# Fitting a helical minibinder to an HPr protein

How does a binder cover greasy side chains without stranding the charged and polar groups beside them? That is the problem posed by our target, an HPr family phosphocarrier protein from Planctomycetia, whose binding site mixes leucines and methionines with acids, a histidine and loop backbone.

Target sequence: MSTSSMDQPSASRILRVLNPEGLHARAAMEVAKLLSGFEAKVYLVKGGNRVDGTDVLEILSLGAMQYQELIVEACGAQAVEAVEALAALLESSFFDESM

Starting minibinder, 94 residues: DKELKRLVKELFFGALAEFSREVRELRRKNPEKAEEFKEIVEFFEESYADFREEVREWMREGMSDEEARRRAEEFIEDFKRDAEDKIDEILEEQ

Structure prediction before any mutation:
């Protein structure tokens, strides 16, 4: 009996966009930049569309507005960190000063 | 003004998402032009900035939500025309 030893943790979470402007062009760039800093492949899912979370055009294609939900799916060494960082960004209702 | 901001976000964002999905498909079909399609993102940003300035003017004029919706739809139709022209330029109609 042979089992794969390649376990990659995956993280999946439902996130609600609290940013008043939604995922417009500037917010999409911030999301892409944030997620690009993690050792993880991150996908965003909304309305049957699954997009690369590090690609601004794909993020824009979701059309995510304030109070709408999306699913984030991440895998890789920093999947959990990426999901948590994105959650902090999207569920904040203004620029987070982290005090 | 919060109600007006919600109105304009909903209208413009829907159009932006629709075109972003179209461009995404076109980029997938034309991978050699992927860098050129980045210009579309800049165009979308500039168009959104212009739209916000129009909305500020409408608010200064005291425009009703109903009239603001109508004007937003007109802006969006112009945006769609301009976006399609930009896409055509990138594809270099052969």
């Amino acid at each position: 009996m042979s089992t794969s030893s390649m376990d990659q943790p995956s993280a999946s979470r439902i996130l609600r966009v609290l940013n008043p402007e939604g995922l417009h062009a500037r917010a999409a760039m911030e999301v892409a930049k944030l997620l690009s800093g993690f050792e993880a492949k991150v996908y965003l899912v909304k309305g049957g569309n699954r997009v690369d979370g590090t690609d601004v055009l794909e993020i824009l294609s979701l059309g995510a507005m304030q109070y709408q939900e999306l699913i984030v799916e991440a895998c890789g060494a920093q999947a959990v960190e990426a999901v948590e960082a994105l959650a902090a960004l999207l569920e904040s209702s203004f620029f987070d000063e982290s005090m | 003004d919060k109600e007006l901001k919600r109105l304009v976000k909903e209208l413009f964002f829907g159009a932006l998402a629709e075109f972003s999905r179209e461009v995404r498909e076109l980029r997938r079909k034309n991978p050699e032009k992927a860098e050129e399609f980045k210009e579309i993102v800049e165009f979308f940003e500039e168009s959104y900035a212009d739209f916000r300035e129009e909305v500020r003017e409408w608010m200064r004029e005291g425009m009703s939500d109903e009239e603001a919706r109508r004007r937003a739809e007109e802006f969006i139709e112009d945006f769609k025309r301009d976006a399609e022209d930009k896409i055509d330029e990138i594809l270099e109609e052969q």

Every structure and every effect on binding here comes from computation, with no experiment behind it. Each design mutates the best one so far, called the reference, and is compared with it. Mutations always refer to the binder.

## Helix 1 and the His24 loop

Q: What happens to binding in the Phe13Asn variant?

A: It likely stays put. On binder helix 1, Phe13 lies against the target's Gly22, Leu23, His24, Gly63, Ala64 and Met65. The smaller, polar Asn keeps only His24, suggesting that the ring's broad coverage adds little. The reference stands.

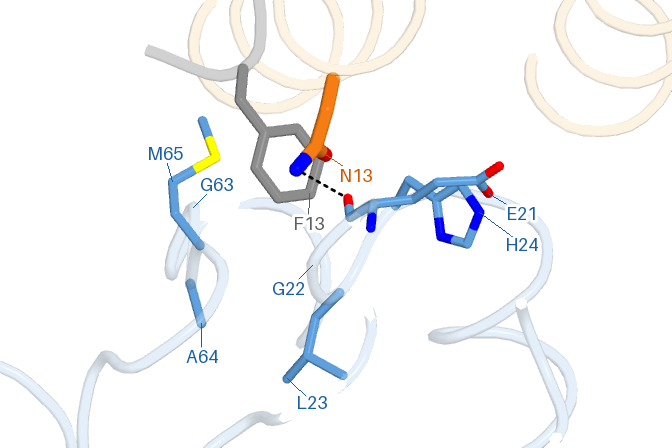
Phe13Asn near target His24 and Met65, with the old side chain in gray, the new one in orange and target residues in blue. Each close-up shows one of several predicted models, with close polar atoms joined by dashes; only those that persist from model to model count as bonds in the text.

Q: Does Arg6Pro help, hurt, or make no difference?

A: It is predicted to be neutral. Neither residue keeps steady contact with the target from this early part of helix 1. The binder's Tyr48 loses its hydrogen bond to target Glu21, at no apparent cost. Arg6 stays.

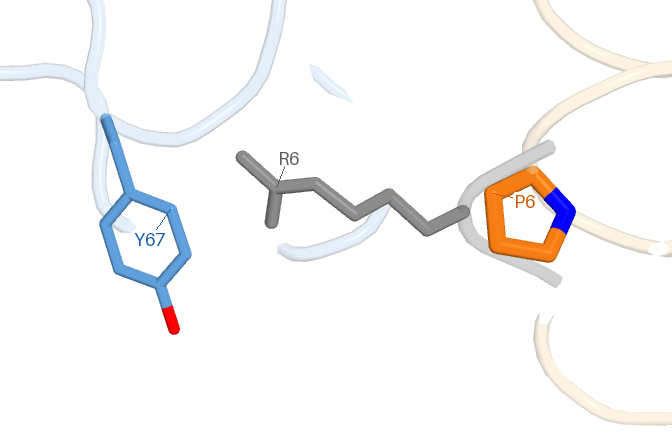
Arg6Pro, shown with target Tyr67.

## The Ala25 patch and its surroundings

Q: Should Tyr48Glu be considered a downgrade from the reference?

A: No, it is a large predicted upgrade. On helix 2, Tyr48 hydrogen-bonds to target Glu21 and rests on His24. Glu instead hydrogen-bonds to His24 and to the backbone of Ala25 and Arg26, while nestling against His24 and Ala25. The binder's Arg52 also gains a hydrogen bond to His24.

Ala25 and Arg26 begin a target helix. Such a spot typically offers unpaired backbone NH groups and a partial positive charge, so the carboxylate probably acts as a cap. This design becomes the reference.

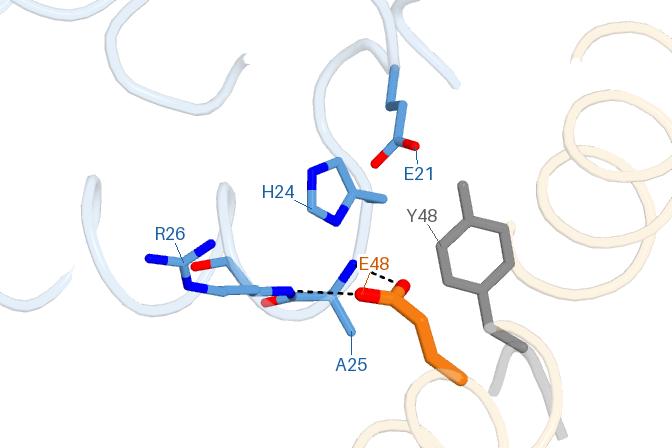
Tyr48Glu beside target Glu21, His24, Ala25 and Arg26.

Q: Does binding drop with Lys5Tyr?

A: Yes, it is predicted to drop. Neither side chain holds a contact with the target from helix 1, and the binder's Arg56 even gains a salt bridge to target Glu97. The contacts do not explain the decline. Lys5 stays.

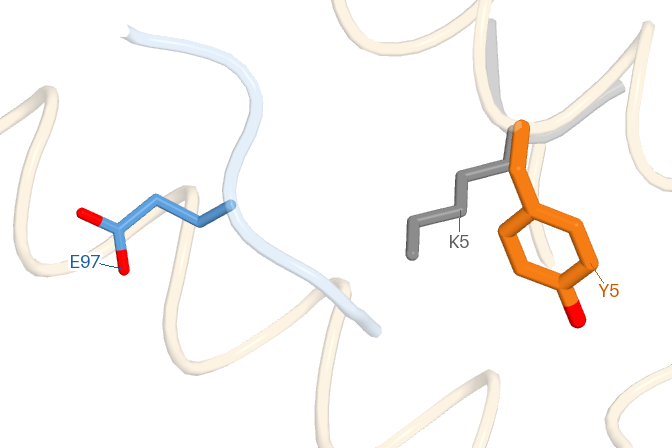
Lys5Tyr, shown with target Glu97.

Q: Should a design combining Phe13Lys, Arg27Lys and Glu45Val bind worse than the reference?

A: Yes, far worse in the prediction. In the reference, Phe13 touches target Glu21 and His24, Arg27 forms salt bridges with Asp55 and Glu58 and leans on Leu57, and Glu45 meets Met29. The mutant cannot be placed on the target with confidence, so its contacts are unknown and no single mutation can be blamed. None is kept.

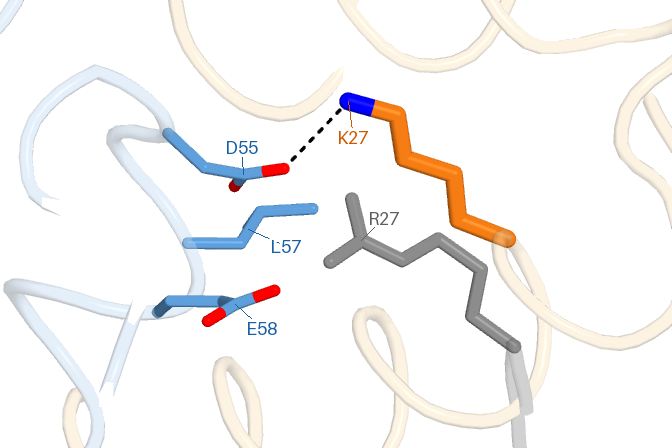
Arg27Lys with target Asp55, Leu57 and Glu58.

Q: Is binding diminished by Glu48Leu?

A: Yes, predicted binding is greatly diminished. Leucine is close to glutamate in size, but its side chain cannot hydrogen-bond to target His24 or the Ala25 and Arg26 backbone, and it only grazes Glu21 and Ala25. This supports the idea that the pocket needs a hydrogen-bond acceptor. Glu48 stays.

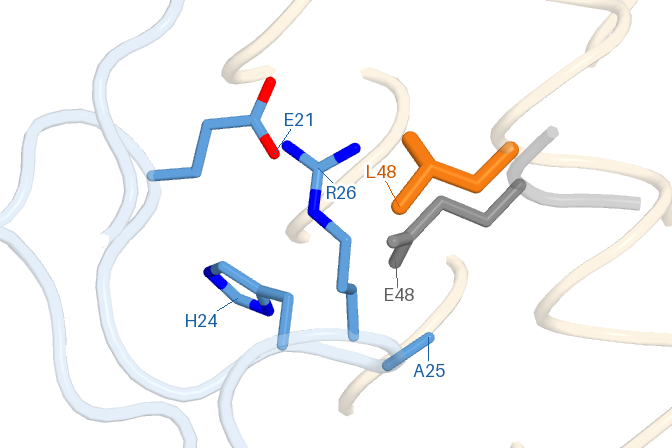
Glu48Leu beside target Glu21, His24, Ala25 and Arg26.

Q: What happens to binding with Glu45Leu?

A: It likely goes up. One helical turn from position 48, Glu45 lies against target Met29. Leu reaches both Met29 and Ala25, and the binder's Leu16 gains contact with target Leu60. A hydrocarbon side chain plausibly suits this nonpolar patch because it can be buried without stripping water from a charge. This is the new reference.

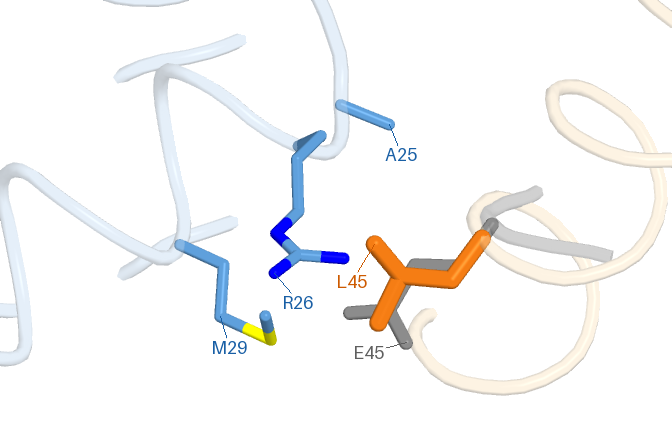
Glu45Leu with target Ala25, Arg26 and Met29.

## Helices 1 and 2 across the site

Q: Is Phe13His helpful, harmful, or neutral?

A: Neutral, by the prediction. Phe13 touches target Glu21 and His24, while the more polar His ring retains only His24. The binder's Arg56 also picks up a salt bridge to target Glu97. As with Asn, the position seems tolerant, and Phe13 remains.

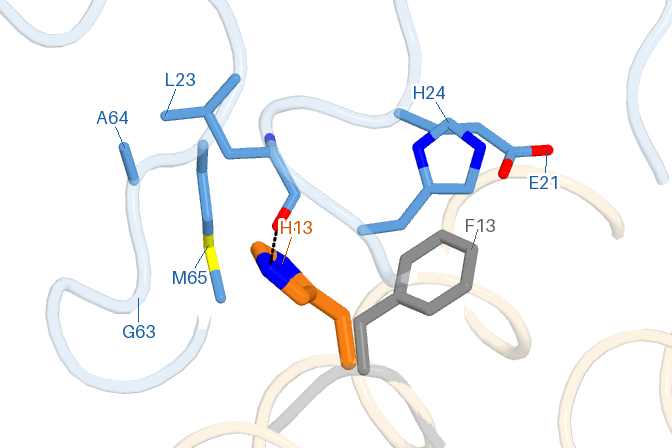
Phe13His near target Glu21, His24 and Met65.

Q: Is Glu22Lys a step down from the reference?

A: Yes, a predicted downgrade. This helix 1 position has no lasting target contact with either charge. Elsewhere, the binder's Lys9 comes against target Glu21 and its Leu16 leaves Leu60. Any effect seems indirect, and these shifts do not clearly account for it. Glu22 stays.

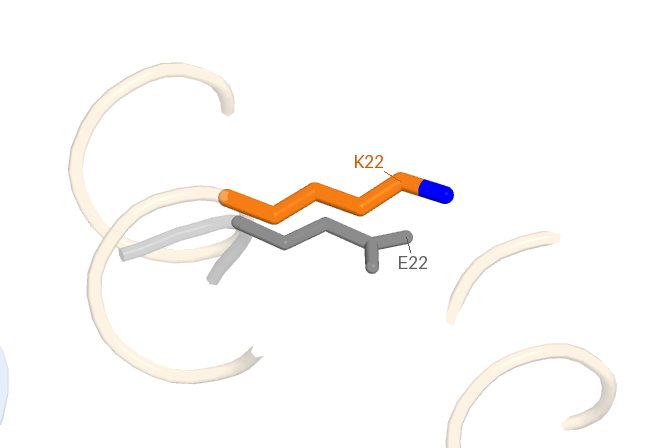
Glu22Lys, with no target residue close enough to draw.

Q: Does Phe44Ile make binding fall?

A: Yes, it falls in the model. From helix 2, Phe44 brushes target Ala25, Leu57 and Leu60, whereas Ile brushes only the leucines. The binder's Leu16 also slips off Ala25 and Leu60. The larger ring may support the surrounding nonpolar packing despite its light contact. Phe44 stays.

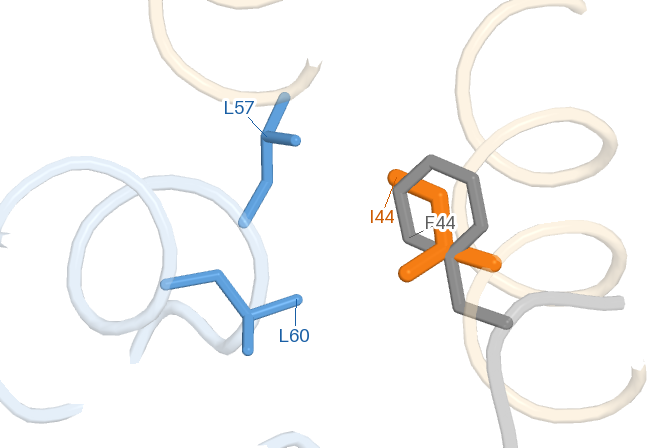
Phe44Ile with target Leu57 and Leu60.

Q: Would Glu10Leu, Leu45Thr and Glu48Ala together bind worse than the reference?

A: Yes, they are expected to. Leu10 touches target Met65 just as Glu10 does. Thr45 keeps Met29 but loses Ala25, and Ala48 touches Ala25 without any of glutamate's hydrogen bonds. The binder's Arg52 lets go of His24, and its Leu16 of Ala25 and Leu60. Losing the cap is a reasonable suspect given Glu48Leu, but these effects cannot be separated. The reference stands.

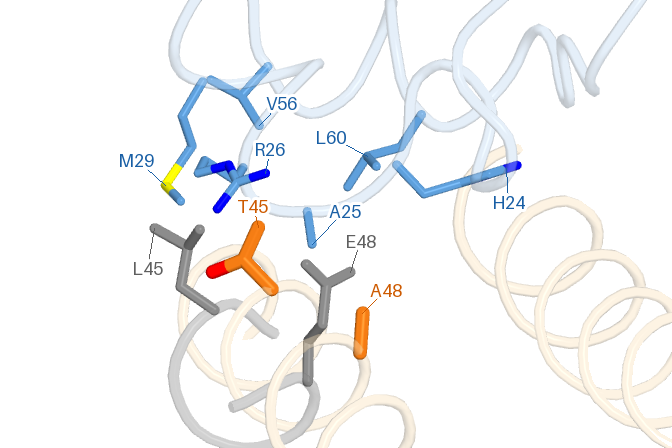
Leu45Thr and Glu48Ala near target His24, Ala25, Arg26 and Met29.

Q: Is binding diminished by the combination of Glu10Arg, Arg24Leu and Asp65Pro?

A: No, it is predicted to be enhanced. On helix 1, Arg10 gives up Glu10's contact with target Met65. Leu24 trades Arg24's salt bridge to target Glu58 for packing against Leu57 and Glu58, while the binder's Val41 leaves Leu57. Position 65, on binder helix 3, has no steady target contact either way.

Covering Leu57 with another leucine may be worth more than an exposed ion pair, though no design isolates that mutation. All three enter the new reference.

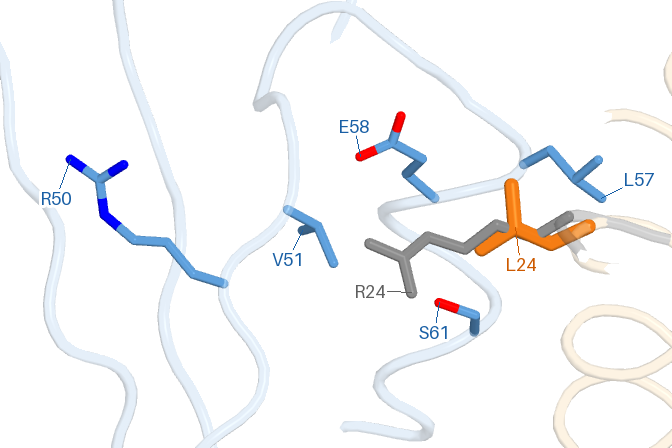
Arg24Leu near target Leu57, Glu58 and Ser61.

Q: What happens to binding when Phe13His is made in this reference?

A: It likely stays put. Where Phe touches target Glu21 and His24, His now hydrogen-bonds to the backbone of Glu21 and Leu23 and lies against Gly22, Leu23, His24 and Met65. Meanwhile the binder's Glu48 loses its hydrogen bond to His24. The changes may offset each other, or this position may simply matter little. Phe13 remains.

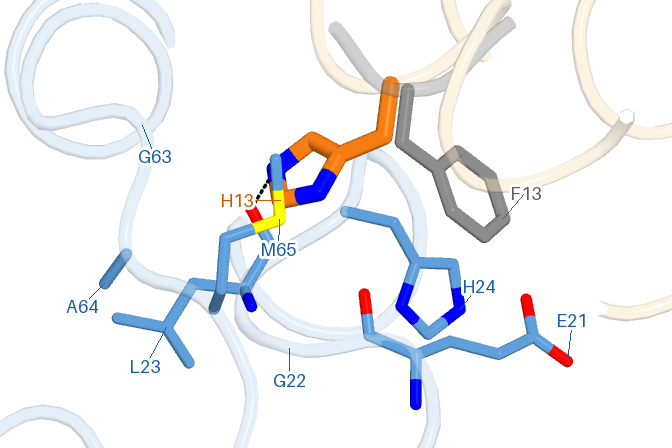
Phe13His near target Glu21, Gly22, Leu23, His24 and Met65.

## The Leu57 and Leu60 face, and helix 3

Q: Does Leu16Ala help, hurt, or leave things level?

A: The prediction is level. Leu16 reaches target Ala25 and Leu60 from helix 1, and Ala is too short for either. Other binder residues may compensate: Phe44 settles on Leu60, Leu45 meets Arg26, and Ser20 hydrogen-bonds to the Ser61 backbone, although Glu48 loses its bond to His24. Lost Leu16 contacts alone are therefore a weak explanation for the earlier declines. The reference stands.

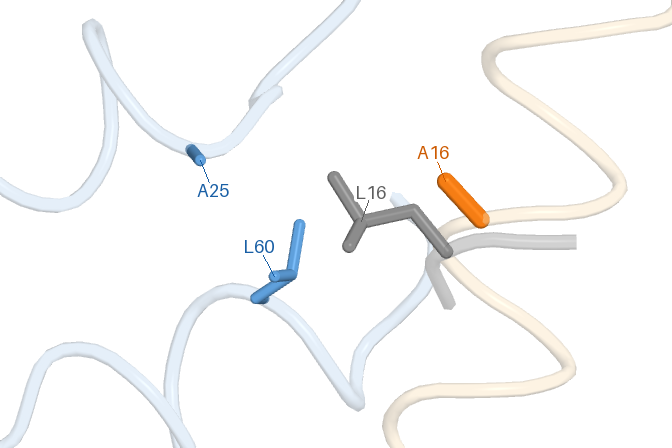
Leu16Ala with target Ala25 and Leu60.

Q: Should Asp88Gln count as a downgrade?

A: No, it is essentially a lateral move in the model. This helix 3 position has no steady contact with the target before or after, which fits the lack of response to removing its charge. Asp88 stays.

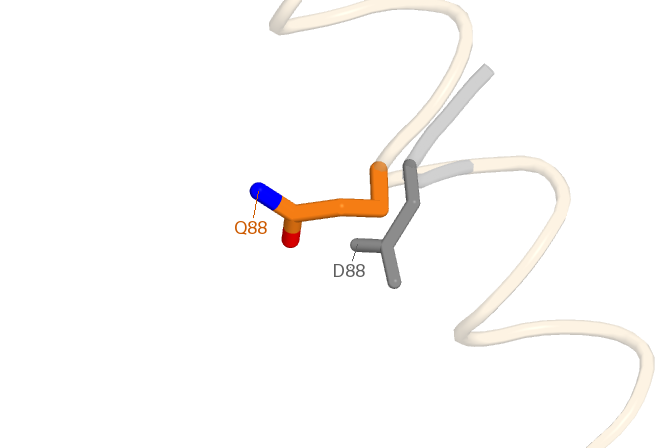
Asp88Gln, with no target residue near enough to draw.

Q: Does binding drop with Arg27Glu?

A: Yes, a drop is predicted. On helix 1, Arg27 pairs with target Asp55 and Glu58 and lies along Leu57. Glu loses the salt bridges, only skims Leu57, and is probably repelled by the acids. New contacts from the binder's Val41 and Phe44 to Leu57, and from Ser20 to Ser61, do not make up the difference. Arg27 stays.

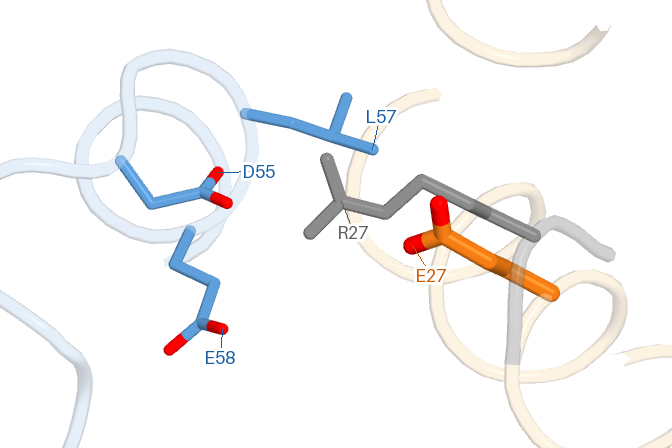
Arg27Glu with target Asp55, Leu57 and Glu58.

Q: Should Ser20Phe bind worse than the reference?

A: Yes, it is expected to bind worse. Ser20, on helix 1, sits against target Leu60, and Phe spreads over Leu57, Leu60 and Ser61. The binder's Val41 and Phe44 gain contacts too, but Leu16 leaves Ala25 and Leu60, and Glu48 loses its hydrogen bond to His24. The ring may be too bulky to let the helices seat well. Ser20 stays.

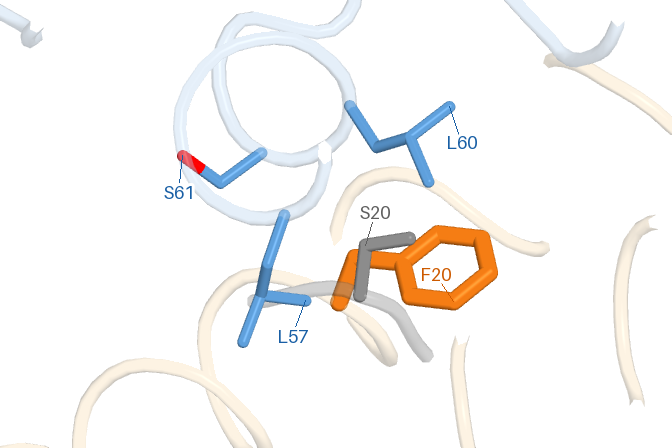
Ser20Phe with target Leu57, Leu60 and Ser61.

## The whole interface

The best design carries Glu10Arg, Arg24Leu, Glu45Leu, Tyr48Glu and Asp65Pro. It is predicted to bind far better than the start, with a confidently modelled interface.

Final sequence: DKELKRLVKRLFFGALAEFSREVLELRRKNPEKAEEFKEIVEFFLESEADFREEVREWMREGMSPEEARRRAEEFIEDFKRDAEDKIDEILEEQ

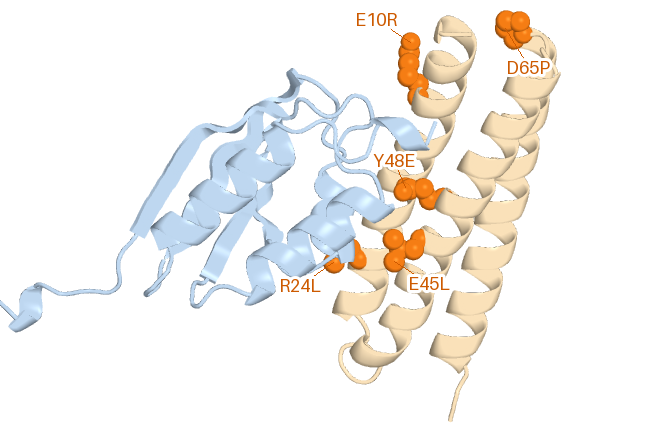
The final complex, with the target in pale blue, the binder in pale orange and side chains that differ from the start as orange spheres.

The predictions most strongly favor glutamate at binder position 48, hydrogen-bonded to the backbone of target Ala25 and Arg26. Its bond to His24 seems more dispensable. Nearby, the binder's Arg52 engages Glu21 and His24. At the other end of the site, they favor arginine at position 27, facing target Asp55 and Glu58.

Between these polar anchors, they favor nonpolar packing: leucine at 45 against target Ala25 and Met29, phenylalanine at 44, and a small residue at 20 beside Leu60. Leucine at 24 over Leu57 is plausible, though supported only in combination. Position 13 tolerates Asn or His, and position 16 tolerates Ala.

They argue against leucine or tyrosine at 48, an acid at 27 or 45, and a bulky ring at 20. On this target, the modelled preference is for hydrocarbon on the greasy patches and matching charges on either side, without crowding the middle.